Interviewer: What surface does this minibinder cover?

Designer: It covers strands, loops and a short helical stretch of a DUF427 domain-containing protein from Alphaproteobacteria, where aromatic side chains lie among charged ones. Every structure and binding outcome here is computed rather than measured.

Interviewer: The target sequence is: MNKSDNIKIVIEQANWGVSVSFNGQVIADTTQAILYYEGERAAVYYFPRSDVRMDLCNKTMHKTQCRHKGEASYWDITVGKKYLENALWSYEEPIESASKIKGYIAFYMDKLGTTYIENR

The 64-residue starting binder is: LRIRSSVFLGNLFAFEATDGRYFLFIALPDEPDDPENFWTDPIEITRAEFERIVRAARRAAAAQ

Co-folded model of the target and the binder:
């Protein structure tokens, strides 16, 4: 079975506000997030880079490869005394089918200990 | 399975689907072979369970 032919990928704009906090600091806040769906996996929020506190982040040498999106680049983040290595990722040159998320930032929400509330 | 609304609380990702059902994903231990593949398969939950998670997330956000 050809897995790439059978996996449904849906990319849509989230039409509500979302924010991400780390160590008491809002590090991302947007009304223009993109939701990425791949099969039955948990949806991933992708944030416009301009709405992310990238000034708190440093790009690392870590990379991963995704068959459907291309190569992910990673950033660490520091807020006060708290540091998380490789806590953010982005596809800076994605495969064409994932072009809508080019340059957007996604977060390891569980590792950040982040809680956010969507406005409806 | 499209999201109408969602909330993150620690290792929990809970959402209300557009068809009116509620689901929970729980973060897997540190074993990803790709960055988006660290959540469980969807676990159907009740509306009451979803609302409890939302309230807990709101309390945690207010405490930050």
């Amino acid at each position: 079975m050809n897995k790439s032919d059978n996996i449904k990928i849906v990319i849509e704009q989230a039409n509500w506000g979302v924010s991400v906090s780390f160590n008491g600091q809002v590090i991302a806040d947007t009304t223009q997030a993109i939701l990425y769906y791949e099969g039955e996996r948990a949806a991933v929020y992708y944030f416009p880079r301009s709405d992310v506190r990238m000034d708190l982040c440093n790009k690392t040498m870590h990379k991963t490869q995704c068959r459907h999106k291309g190569e992910a680049s990673y950033w660490d983040i520091t807020v006060g005394k708290k540091y998380l290595e490789n806590a953010l990722w982005s596809y800076e040159e994605p495969i064409e089918s994932a072009s809508k998320i080019k340059g957007y930032i996604a977060f390891y929400m569980d590792k950040l200990g982040t809680t956010y509330i969507e406005n409806r | 399975l499209r999201i109408r609304s969602s909330v993150f609380l620690g290792n929990l990702f809970a959402f209300e689907a557009t068809d009116g059902r509620y689901f929970l994903f729980i973060a897997l231990p540190d074993e990803p072979d790709d960055p988006e593949n660290f959540w469980t398969d969807p676990i159907e939950i009740t509306r009451a369970e979803f609302e409890r998670i939302v309230r807990a997330a709101r309390r945690a956000a207010a405490a930050q």

Each round is compared with the baseline, the best binder so far. Does the mutation N11P lose or gain affinity?

Designer: It gains predicted affinity and becomes the baseline. Asparagine and proline both only graze the target's D110, so contacts don't explain the gain. Proline may steady this binder loop by restricting its backbone.

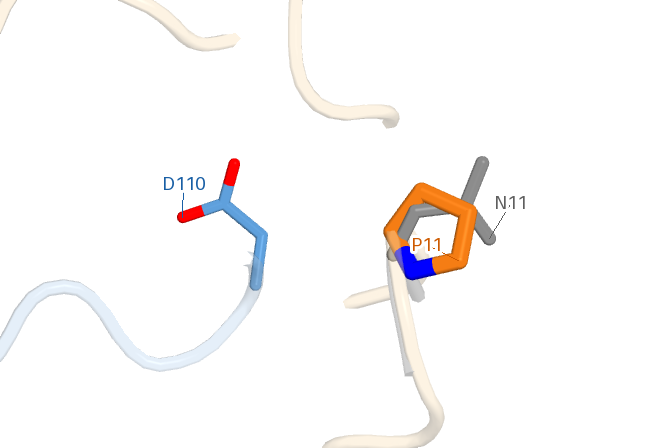
N11P beside the target's D110, with the old side chain gray, the new one orange and target residues blue. Each close-up shows one of several predicted models, with close polar atoms joined by dashes; the description keeps to bonds found in a majority of the models.

Interviewer: Does R2K improve binding, or is it a liability?

Designer: It's a predicted liability, so arginine stays. Both residues form a salt bridge from the binder's opening loop to the target's E12. Charge alone seems insufficient, and arginine's broad, flat tip may fit better.

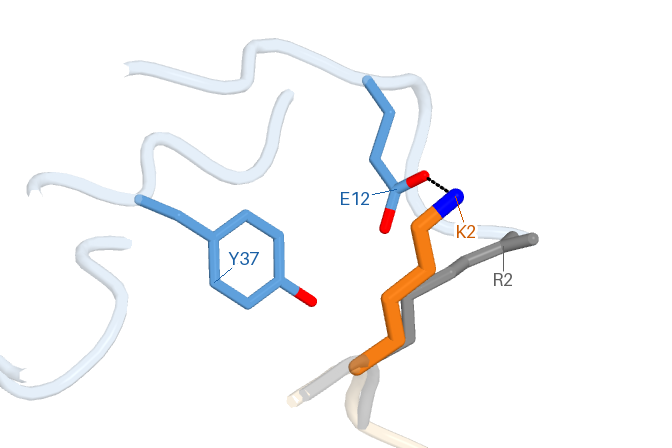
R2K with the target's E12 and Y37.

Interviewer: Does E36P help or hurt?

Designer: It hurts predicted binding and is dropped. This loop glutamate pairs with the target's K69, hydrogen-bonds to Y46 and lies against V44 and W89. Proline rests against the target's W89 and Y108 but cannot make those polar bonds, which probably outweighs escaping the like charge of the target's E38.

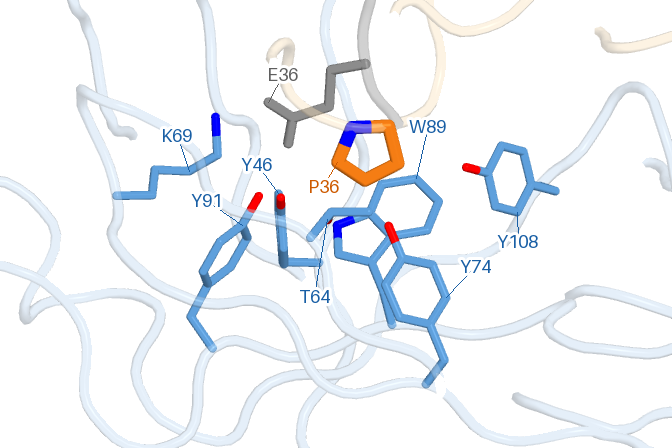
E36P among the target's Y46, K69, W89 and Y108.

Interviewer: What consequence does A27S have for binding?

Designer: Essentially none is predicted, and alanine stays. Serine keeps this loop's contact with the target's D110 and adds a hydrogen bond to it, which may only repay the cost of displacing water.

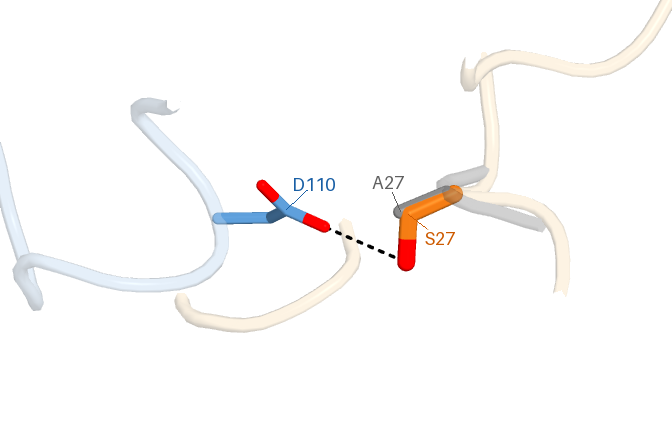
A27S beside the target's D110.

Interviewer: Is F25H an upgrade over the baseline?

Designer: Yes, a large predicted upgrade, and it is carried forward. On the binder's third strand, phenylalanine contacts the target's R41 and A42, while histidine keeps only A42. Elsewhere, the binder's Q64 settles against the target's G24 and hydrogen-bonds to its backbone. A smaller, polar ring may suit this charged neighborhood, though the local contacts don't establish that.

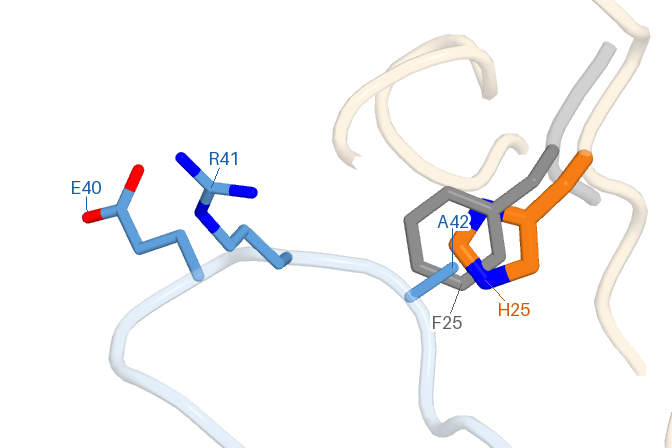
F25H with the target's E40, R41 and A42.

Interviewer: With L24V, would you call the binder stronger or weaker?

Designer: Neither; predicted binding is comparable, so leucine stays. Neither residue at this third-strand position makes lasting contact with the target. The binder's Q64 loses its hydrogen bond to the target's G24, suggesting that bond matters little.

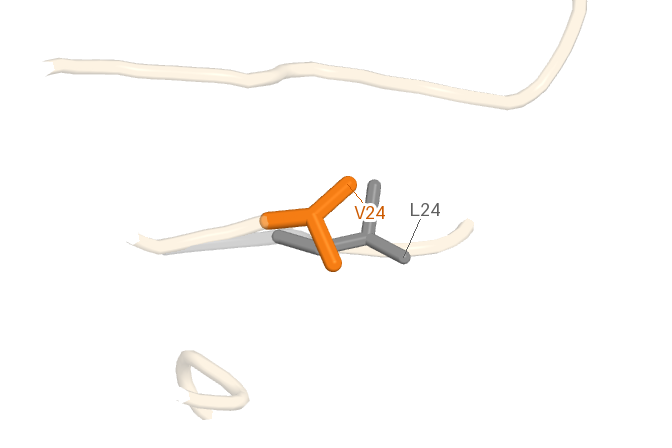
L24V, with no target residue close enough to draw.

Interviewer: Does G10T gain or lose affinity?

Designer: It loses a great deal of predicted affinity and is set aside. The loop glycine skims the target's M109, D110 and G113, while threonine hydrogen-bonds to the M109 backbone. The loop may need a backbone shape that glycine adopts easily and a branched residue resists.

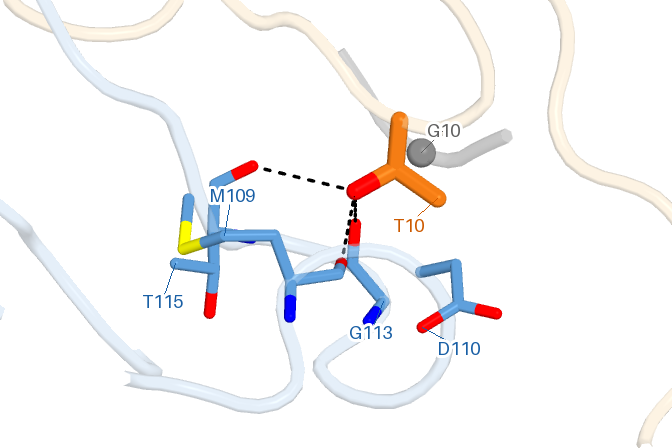
G10T near the target's M109, D110, G113 and T115.

Interviewer: Is S5A+F38H an improvement or a liability?

Designer: It improves predicted binding, and both mutations join the baseline. On the first strand, serine brushes the target's E118 and N119, and alanine only N119. In the loop, phenylalanine lies against the target's Y108 and D110, whereas histidine just grazes R41. The binder's N37 now contacts the target's Y108 and hydrogen-bonds to D110, and the binder's D30 pairs with the target's K111. The loop may settle better, but neither mutation can be credited alone.

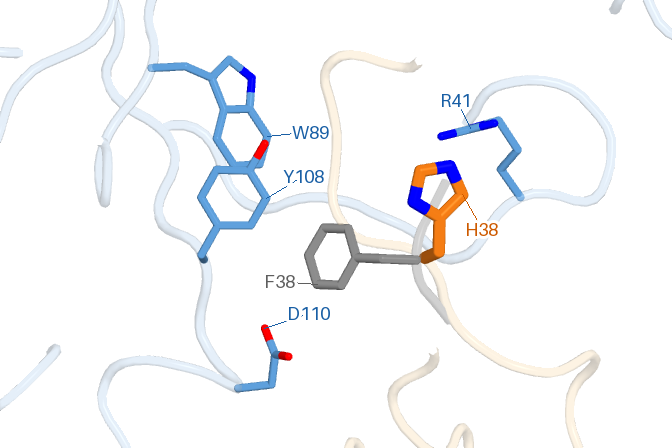
F38H with the target's R41, W89, Y108 and D110.

Interviewer: Would I3Y help or hurt?

Designer: It hurts in the prediction, so isoleucine remains in the opening loop. Both keep a backbone hydrogen bond to the target's Y37. Tyrosine trades contact with the target's L35 for Y37 and A43, bonding to the A43 backbone too, while the binder's E36 loses its bond to the target's Y46. A compact hydrophobic side chain seems to fit better.

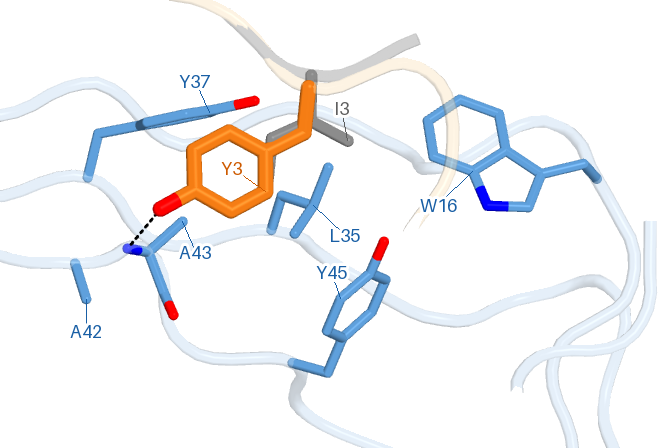
I3Y among the target's W16, L35, Y37 and A43.

Interviewer: What does F13H do to binding?

Designer: Predicted binding becomes much weaker, and phenylalanine stays. It reaches from the second strand to the target's A42, whereas histidine finds no stable contact. The binder also loses its hold on the target's L35 and Y46. A larger, nonpolar ring probably covers alanine's methyl group better.

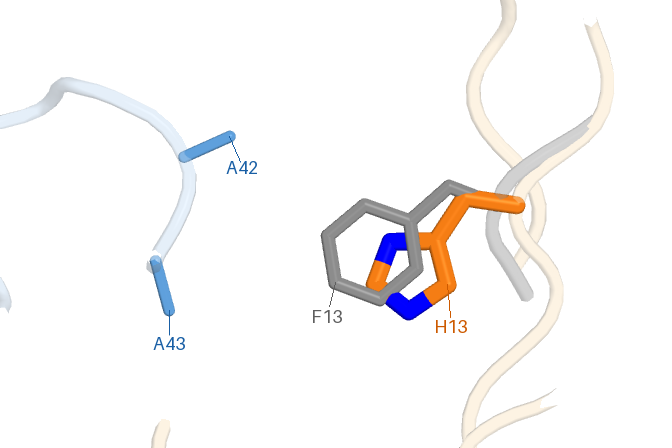
F13H beside the target's A42 and A43.

Interviewer: Is E36D+H38F an upgrade?

Designer: No, it's a predicted downgrade, and neither loop mutation is kept. Aspartate retains the salt bridge to the target's K69 and touches V44, but loses Y46 and W89 and sits near the negative E38. The restored phenylalanine contacts the target's Y108, while the binder's N37 leaves the target's Y108 and D110 for R41. Shorter reach, a rearranged loop or both could be responsible.

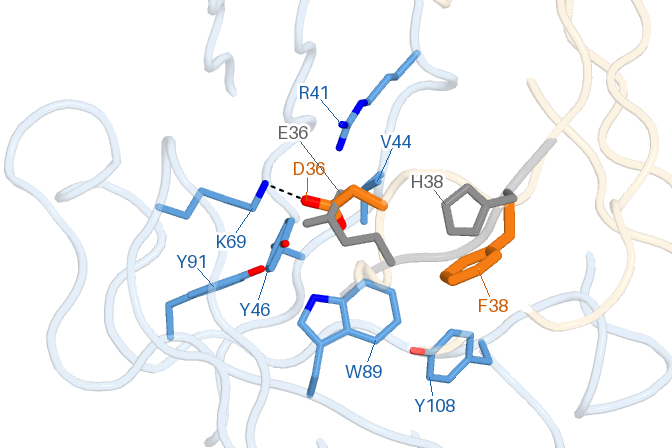
E36D+H38F with the target's R41, V44, Y46, K69, W89 and Y108.

Interviewer: Would L1W make a stronger or weaker binder?

Designer: A much weaker one, as modelled, so leucine stays. Either residue at the binder's tip only brushes the target's Y37, which leaves the drop unexplained locally. Farther away, contacts reshuffle: the binder's P35 swaps its backbone hydrogen bond to the target's Y108 for packing, and the binder's N37 loses the target's Y108 and D110. The bulky ring may alter how the binder sits.

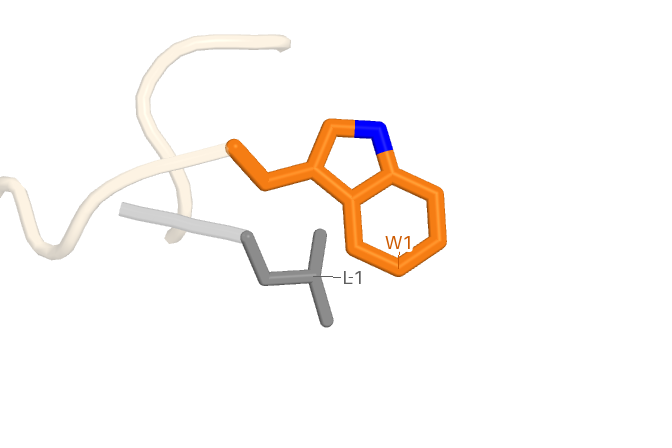
L1W, with no target residue near enough to show.

Interviewer: Does S6N+F8L lose or gain affinity against the baseline?

Designer: It loses predicted affinity heavily, and both are discarded. On the first strand, serine hydrogen-bonds to the target's Y45, and phenylalanine lies against Y45 and M109. After the change, the binder shifts: asparagine bonds to the backbone at the target's S19 and I117, while leucine keeps M109 and makes a backbone bond with T115. Leaving Y45 is a plausible cost, but the mutations' effects can't be separated.

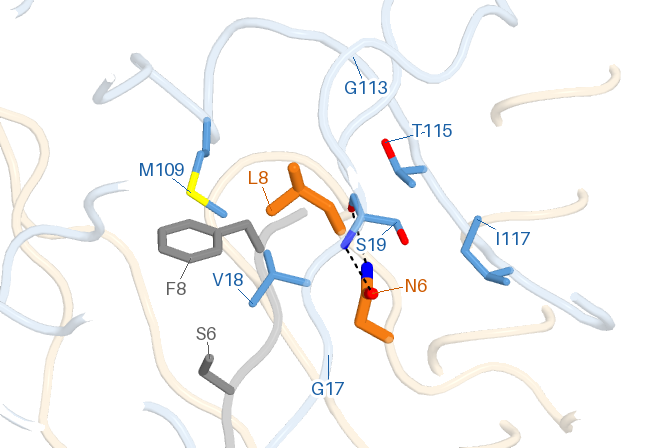
S6N+F8L with the target's S19, M109, T115 and I117.

Interviewer: Does F13K improve binding, or is it a liability?

Designer: It's a large predicted liability and isn't kept. Lysine gives up phenylalanine's contact with the target's A42 for a hydrogen bond to the A43 backbone. Together with the histidine result, that suggests this strand position needs nonpolar packing.

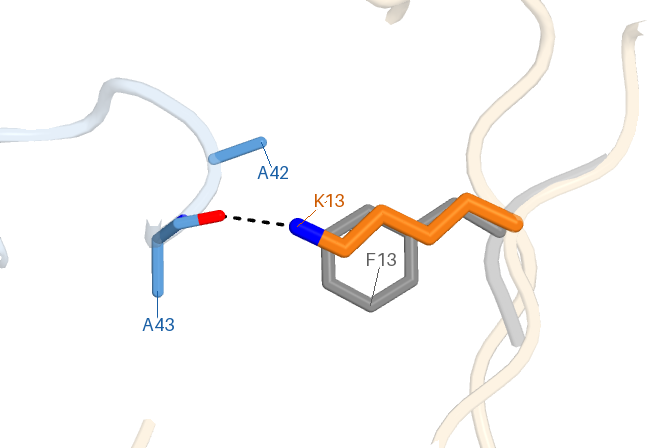
F13K beside the target's A42 and A43.

Interviewer: And P35N, does it help or hurt?

Designer: It hurts computed binding, so the loop keeps proline. Proline nestles against the target's T64 and C66, with backbone hydrogen bonds to Y74 and Y108. Asparagine only skims that patch, and the neighboring binder residues D34 and E36 lose their bonds to the target's R41 and Y46, respectively. Proline's rigidity probably positions the whole stretch.

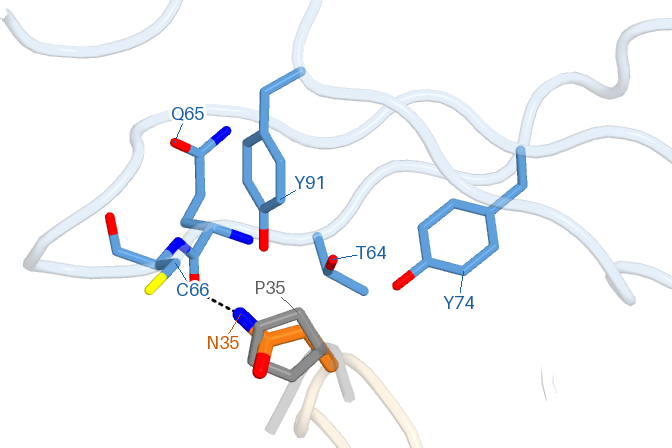
P35N near the target's T64, Q65, C66 and Y74.

Interviewer: What effect does L1M have?

Designer: Predicted binding is about unchanged, and the baseline stands. Methionine, like leucine, makes only glancing contact with the target's Y37. The binder's tip seems to accommodate a flexible chain of similar size more readily than tryptophan.

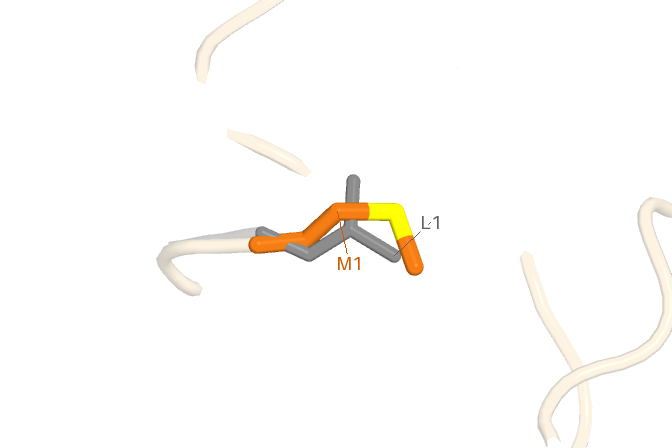
L1M, with no target residue within drawing distance.

Interviewer: Would G10K be an upgrade?

Designer: No, it's a steep predicted downgrade, so glycine stays. Lysine still grazes the target's D110 and G113, but no longer M109, and forms no salt bridge. Among other shifts, the binder's D30 loses the target's K111, and the binder's N37 loses the target's Y108. As with threonine, adding a side chain may distort the loop.

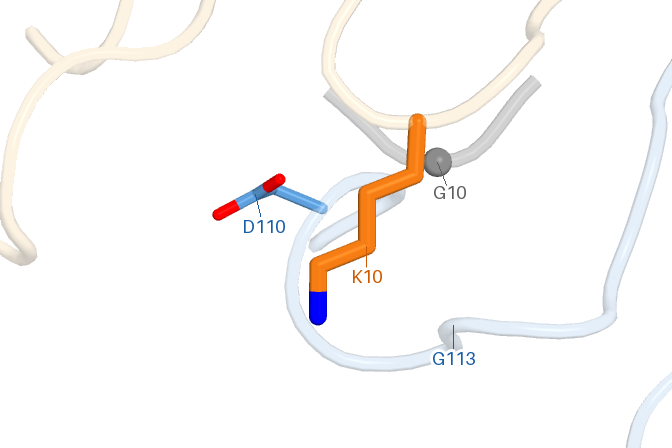
G10K near the target's D110 and G113.

Interviewer: Is the binder stronger or weaker with V7H?

Designer: Weaker, by prediction, and valine is retained. A faint contact with the target's Y116 gives way to one with I117, and the binder's W39 gains contact with the target's D110. That explains little, though valine's preference for strands may support the binder's first strand.

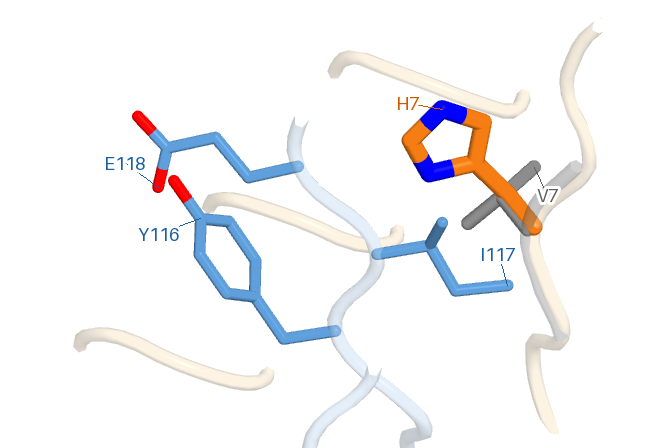
V7H with the target's Y116, I117 and E118.

Interviewer: Does R4K bring a gain or a loss in affinity?

Designer: Neither is predicted, so arginine stays. Its backbone hydrogen bond to the target's N119 disappears, and lysine merely brushes the target's W16. That first-strand bond appears dispensable.

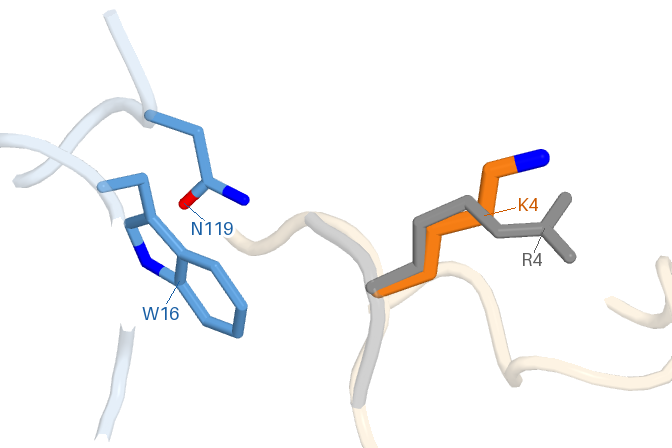
R4K with the target's W16 and N119.

Interviewer: Which design ranks best overall?

Designer: The one carrying S5A+N11P+F25H+F38H, with far better predicted binding than the start and a confidently modelled interface. Its sequence is: LRIRASVFLGPLFAFEATDGRYFLHIALPDEPDDPENHWTDPIEITRAEFERIVRAARRAAAAQ

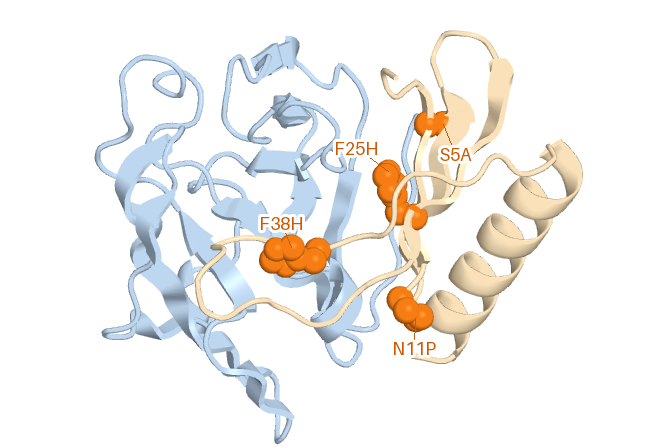
The whole final complex, with the target pale blue, the binder pale orange and the side chains of S5A+N11P+F25H+F38H as orange spheres.

Interviewer: What does this target want from a binder?

Designer: The predictions favor nonpolar packing from the binder's I3 and F13 onto the target's L35 and A42, and arginine at binder position 2 facing the target's E12. They favor keeping the binder's S6 and F8 together at the target's Y45. In the long loop, they prefer a rigid P35 followed by E36, whose acidic side chain reaches the target's Y46 and K69.

Around those anchors, they favor glycine at binder position 10, proline at 11, valine at 7, histidine at 25, and alanine at 5 paired with histidine at 38. They argue against bulky rings at positions 1 and 3, a side chain at 10, and polar replacements at 13. An extra hydrogen bond is not expected to pay when it costs existing packing or disturbs a loop.